Minibinder design against a Kordiimonas PAS domain-containing protein

The starting design was a helical minibinder of 69 residues, modelled against a PAS domain-containing protein from Kordiimonas.

Target sequence: MSSFPRDISAKIQHSLAEFSVSDVNSGNRDLLGPEASWLYDYAYRNVPTGGVPMRADLEPNDMKHLLPDVMILEPEIENGSLADIKIRLAGSRMTSFYGPVSGASLRSLNNATVVDRGFKCVAAVLTSGQPVLGHSVKMSADLPYFQVTLLFIPLVDENGKIDQIFAHFSAAPERD

Starting binder: SALFFALALLNLTKDDLREILREAKESGEPMSFHEAFTEIMKLNGIFGEPGIKAVLEDEDYQEIAKEFE

Predicted starting complex, target first:
Amino acid sequence: MSSFPRDISAKIQHSLAEFSVSDVNSGNRDLLGPEASWLYDYAYRNVPTGGVPMRADLEPNDMKHLLPDVMILEPEIENGSLADIKIRLAGSRMTSFYGPVSGASLRSLNNATVVDRGFKCVAAVLTSGQPVLGHSVKMSADLPYFQVTLLFIPLVDENGKIDQIFAHFSAAPERD
Amino acid sequence: SALFFALALLNLTKDDLREILREAKESGEPMSFHEAFTEIMKLNGIFGEPGIKAVLEDEDYQEIAKEFE
């Protein structure tokens, strides 16, 4: 078995995790873990109902406990369609695993599952203008085994255009 | 934990990790199962040396790895 790591890696890349994407609302807020729930409340603290947070309202010093696990994403639109996503900033946990990815395309993460999830969530945010929850549960013996939760929050510039997305990643501990 | 973050990026559970380590040990390959898992991380975009080191030193990883020593 001279190719064991490649064989397993091909299985991982071929495996499509079940992953749901939905707008955040009062009925699904409970899927946000405590950190993502805090971030949602923080980002929308001064936002009128139906509005979108401004980038200028997010102060890094208020969010130190979250910063390792966040990215700021810039969607790139061509001919009315999402063509690419640039990583403007990446938290220290992301850079410790992926290296210095700021300024690079999301595709540079070289993980088809992560990239596909990122594109789906960004597209959903751009379509609805609403914060988006991405969620997966990996099952073992009919019980939830492992949870991944993504929160994507649209940010507007001073002209009201959504030009960035604040993304947070969390993984819940396994349940026995 | 560094292990949980890596597993989330790989879309793997702890049981998936156990199966990987078992298969690596049973394969008869000259590389250790620690080296095999490191290569799997790199093939899936986890290139950062600090992140890989943190995973291999993680107490949860070490506890699982002891099952195959």

Binder helix 1 laid F5, A6 and L9 on a largely aromatic patch around target F97, Y98 and F169. Helices 2 and 3 met the target's N-terminal helix, including F4, P5 and I8. Binder residues 47 and 48 formed backbone hydrogen bonds with target F97, and binder D16 formed a salt bridge with target K138. All structures and binding outcomes here were computed, not measured.

Step 1. In the model, A24F/P50A appeared to improve binding, and it became the incumbent, the best design so far. In helix 2, binder F24 kept alanine's contact with target F4, plausibly offering it more nonpolar surface. In helix 4, A50 largely gave up proline's contact with target S96. Binder E23 also gained a salt bridge to target K11. Neither change was tested alone.

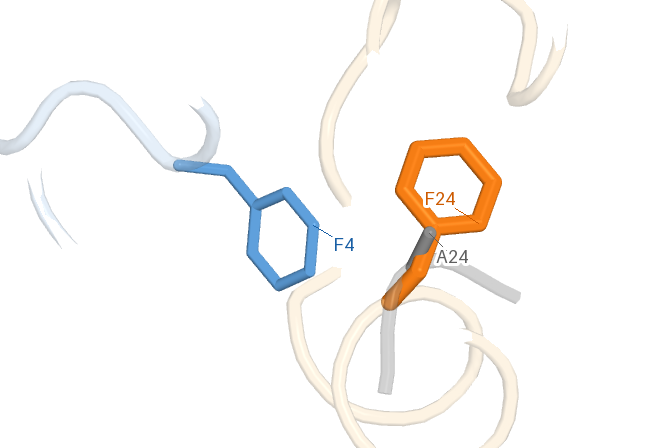
A24F beside target F4, with the old side chain gray, the new one orange and target residues blue. Only one of the repeated predictions is pictured each time, with dashes for its possible hydrogen bonds; the description keeps to bonds found in a majority of the models.

Step 2. Introducing E39A increased predicted affinity, and the change was kept. This helix 3 position rested against target P5 both before and after, suggesting that a small nonpolar group suited the proline ring better than a carboxylate did. Binder N11 also gained a hydrogen bond to the backbone of target S15.

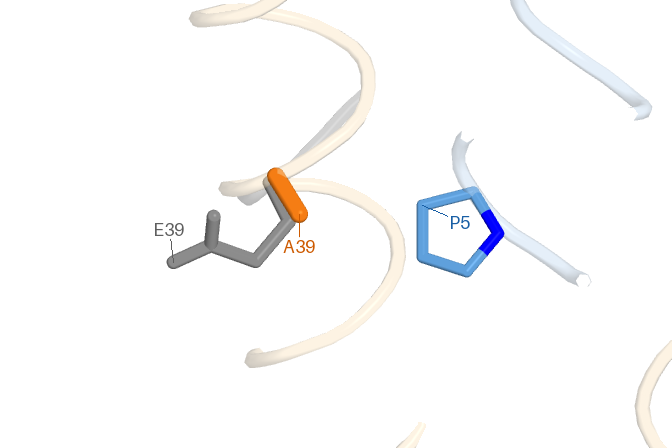
E39A beside target P5.

Step 3. A2V/E23M, against the incumbent, was predicted to be far worse and was dropped. Binder A2 had only grazed target F97, whereas E23 had touched target F4 and paired with K11. Methionine cannot form that salt bridge, a possible cause, but the variant could not be placed reliably on the target.

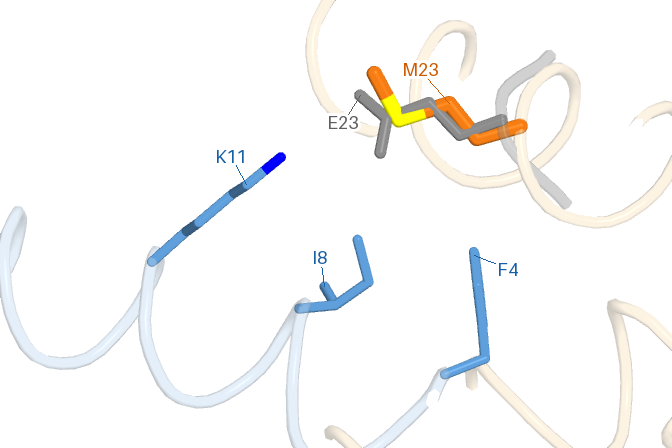
E23M overlaid on the earlier pose, near target F4, I8 and K11.

Step 4. A50V/D60Y was annotated as affinity-reducing in the model and set aside. Binder V50 restored contact with target S96, and Y60 removed a negative charge near target E174 without finding a steady partner. Both looked harmless locally, but binder F4 lost target A171, A172 and P173, which may have outweighed new packing by binder I46.

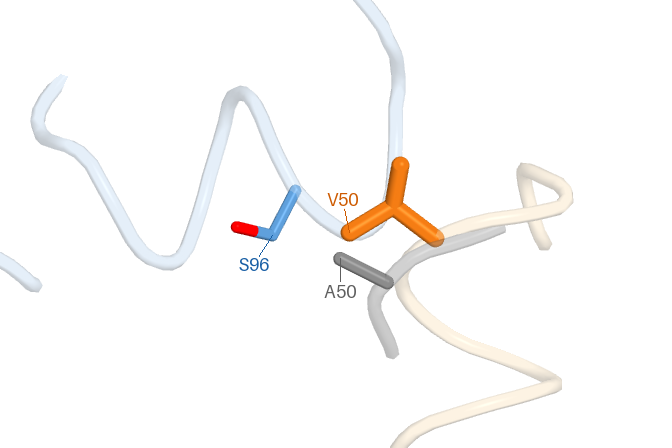
A50V beside target S96.

Step 5. L7K/N44Y appeared to leave the modelled binder far worse at binding, and it was discarded. Binder L7 had scarcely reached the target, while N44 had hydrogen-bonded to target S9, Q13 and N111. Tyrosine may have been too large for that site, though no dependable pose emerged and the new lysine could also have contributed.

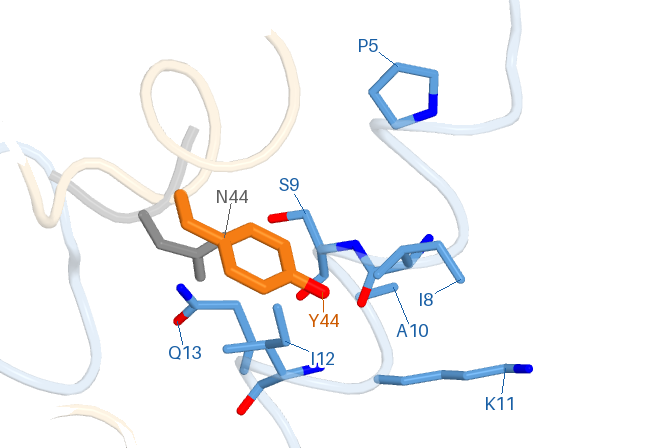
N44Y overlaid on the earlier pose, near target S9, I12 and Q13.

Step 6. Introducing N11E/G51D sharply decreased predicted affinity, so the incumbent stayed. Binder N11 had hydrogen-bonded to target S15 and K138, and G51 had met target S96 backbone to backbone. Glutamate lacks asparagine's side-chain donor, and aspartate adds bulk where glycine allowed a close approach. Either might explain the loss, but the variant's placement was uncertain.

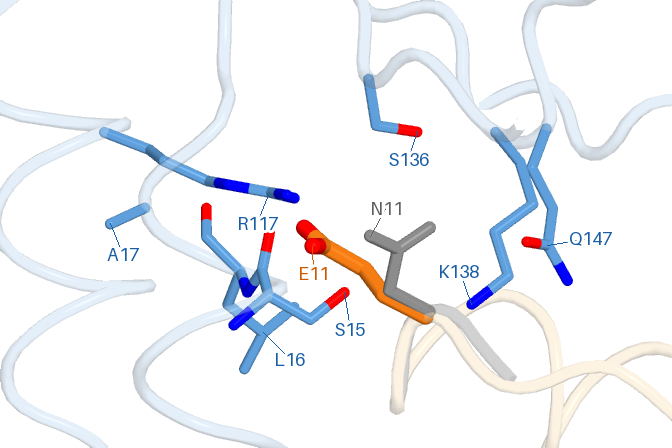
N11E overlaid on the earlier pose, near target S15, L16 and K138.

Step 7. F5E/I40W was computed to be far worse than the incumbent and was not kept. Binder F5 had lain against target R93, F97 and F169, and I40 against target P5 and I8. No trustworthy complex resulted, perhaps because one nonpolar contact received a charge and the other a much larger ring.

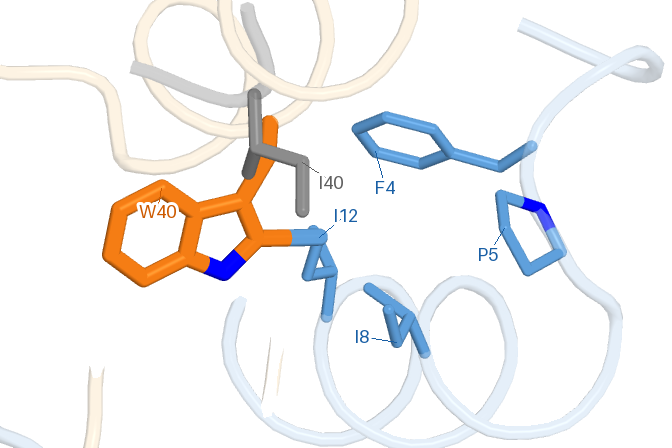
I40W near target F4, P5, I8 and I12.

Step 8. F47N registered as affinity-enhancing in the prediction and joined the incumbent. This loop residue kept its backbone hydrogen bond to target F97 and stopped leaning on target N110, so its ring seemed dispensable. Asparagine may have suited the loop's shape better. Elsewhere, binder F4 gained contact with target F146, and binder T13 with target Y145.

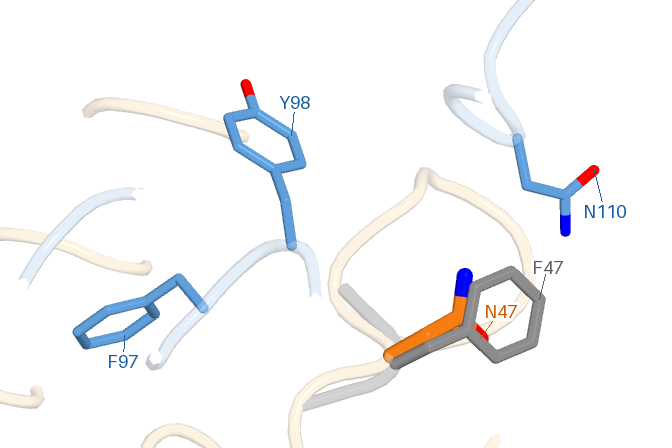
F47N near target F97, Y98 and N110.

Step 9. In the model, N44H left binding about the same, and it was not adopted. Like asparagine, histidine hydrogen-bonded to target S9, touched I12 and reached N111 through its backbone. The position apparently accepted another compact polar group. Binder G51 lost its bond to target S96 without evident cost.

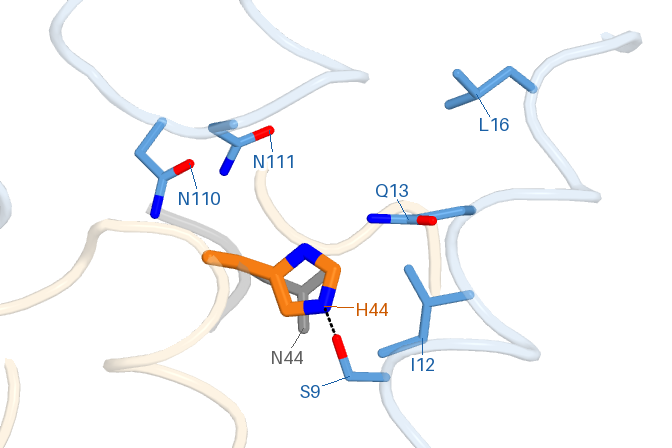
N44H near target S9, I12 and N111.

Step 10. Introducing F5E/K14L greatly decreased predicted affinity, and the pair was dropped. Binder E5 formed a salt bridge with target R93, but both it and binder L9 lost target F169. Binder position 14 moved from target E174 to Y145. The new charge pair probably could not replace aromatic packing, although F5E was never tested alone.

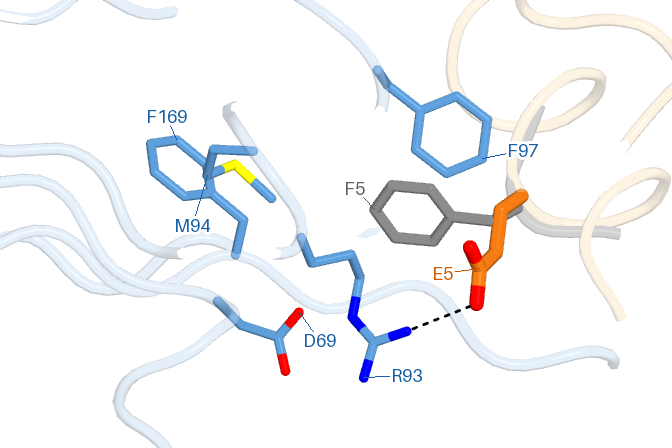
F5E near target R93, F97 and F169.

Step 11. D16Q/I40N came out worse than the incumbent in the prediction and was set aside. Binder Q16 lost the salt bridge to target K138, while N40 lost target P5 and only brushed I8. An electrostatic contact and a hydrophobic one weakened together, so their shares could not be separated.

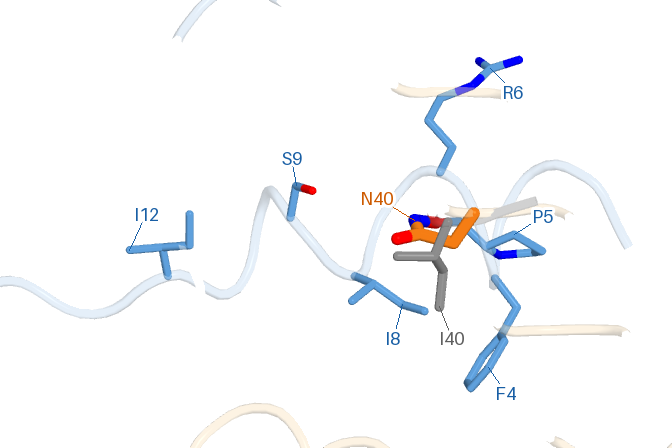
I40N near target P5, I8 and I12.

Step 12. L9W was annotated as strongly affinity-reducing in the model and discarded. Leucine had contacted target F97, Y98 and F169. Tryptophan kept the latter two and reached target V114 but lost F97, suggesting that the broad indole fitted this patch poorly despite being hydrophobic.

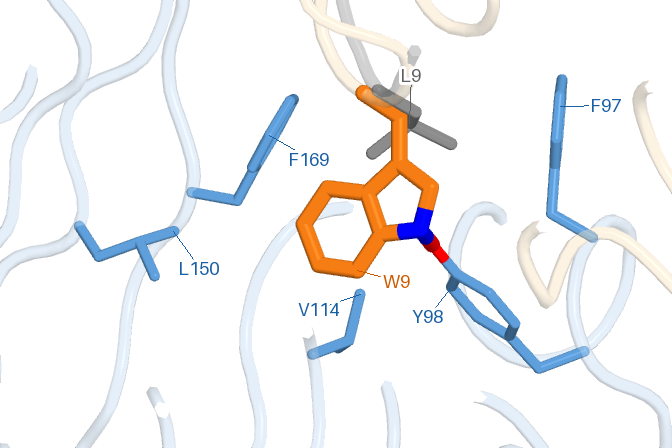
L9W near target F97, Y98, V114 and F169.

Step 13. H34D/L43E appeared to improve modelled binding, and both helix 3 changes were carried forward. Binder L43 had touched target M1, P5, R6 and S9. E43 retained R6 and added a backbone hydrogen bond to target N110. An acid near that arginine may have been favorable, although no salt bridge appeared. Position 34 had no steady target contact in either form, but an indirect contribution remained possible.

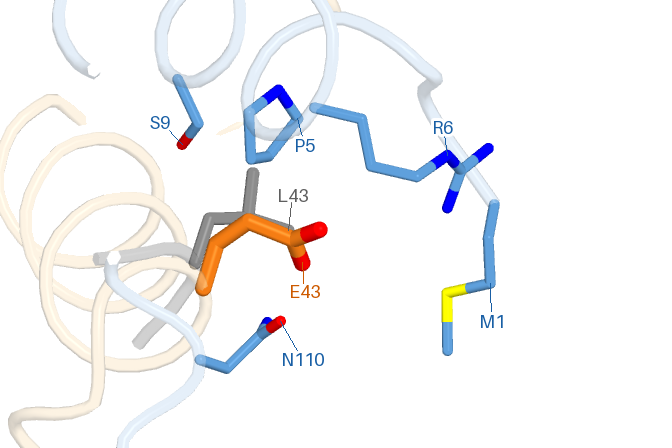
L43E near target P5, R6, S9 and N110.

Step 14. Introducing E29A/E43L lowered predicted affinity steeply, and the incumbent stood. Binder A29 lost glutamate's hydrogen bond to target S2. L43 returned to target P5 and S9 but gave up the bond to N110, and binder G45 lost its backbone bond to target L109. The added nonpolar contact apparently did not repay these polar losses.

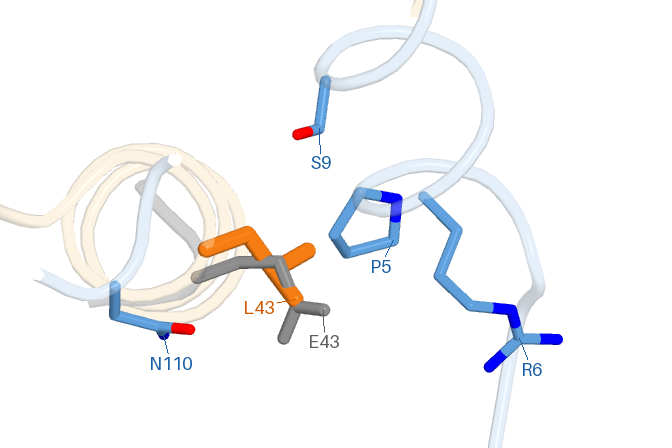
E43L near target P5, R6, S9 and N110.

Step 15. L9M, against the incumbent, was predicted to be worse and was not kept. Methionine held target F97 and Y98 and made a backbone hydrogen bond to N111, but lost F169. Binder A6 also lost target F97. Together with step 12, this suggested that leucine's compact, branched shape best spanned the aromatic patch.

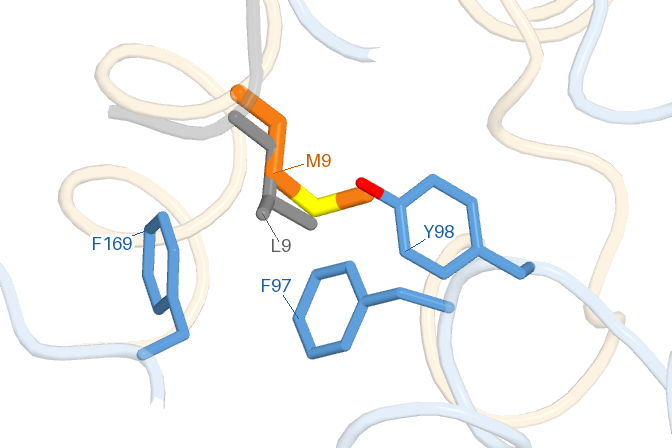
L9M near target F97, Y98 and F169.

Step 16. L10Y registered as strongly affinity-reducing in the prediction and was dropped. Both side chains merely skimmed target N111, so the local contacts did not explain the result. Binder F4 and A8 lost target F146, and binder A6 lost target F97, hinting that helix 1 had shifted.

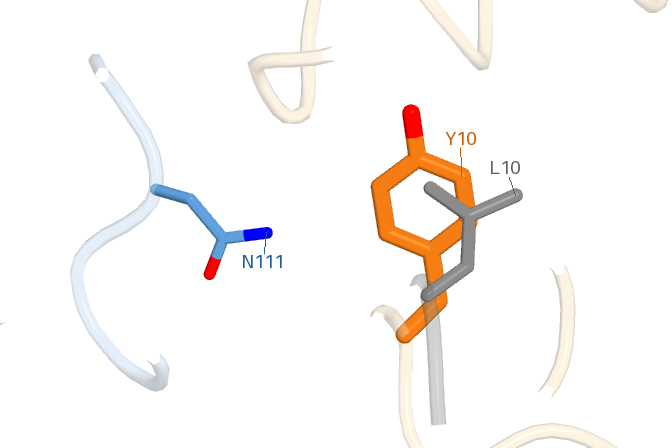
L10Y beside target N111.

Step 17. In the model, L12F/E29T left binding far worse, and it was discarded. Binder F12 lost leucine's packing against target I12, and T29 lost the hydrogen bond to target S2. The salt bridge from binder D16 to target K138 also disappeared, while one formed from binder E43 to target R6. Either change could have driven the decline.

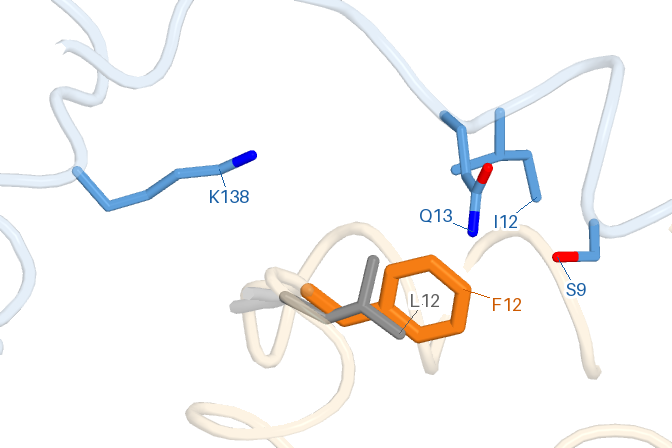
L12F near target S9, I12, Q13 and K138.

The best design overall came from step 13 and carried A24F/H34D/E39A/L43E/F47N/P50A. It was predicted to bind far better than the start, with a confidently modelled interface.

Final binder: SALFFALALLNLTKDDLREILREFKESGEPMSFDEAFTAIMKENGINGEAGIKAVLEDEDYQEIAKEFE

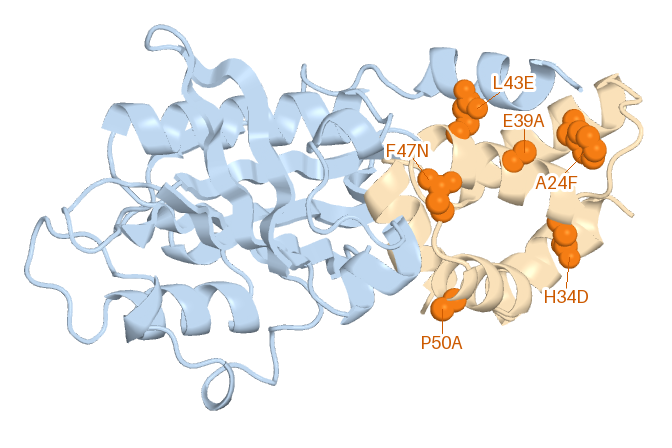
The final complex, with the target pale blue, the binder pale orange and side chains that differ from the start as orange spheres.

The predictions favored a closely fitted hydrophobic face against target F97, Y98 and F169. The clearest preference was leucine at binder position 9, with phenylalanine at 5 supported only by paired changes. Along the target's N-terminal helix, they favored alanine at binder 39 and, again from paired changes, an aromatic ring at 24, aliphatic side chains at 12 and 40, and glutamate at 43.

Around these patches, the favored design kept binder acids D16, E23 and E29 facing target K138, K11 and S2, respectively. Binder position 44 accepted asparagine or histidine as a partner for target S9. Position 47 held target F97 through its backbone and did better with asparagine than phenylalanine. The predictions argued against tryptophan or methionine at 9 and tyrosine at 10, and less directly against acids at 5, 11 or 51, a polar or very large residue at 40, and tyrosine at 44.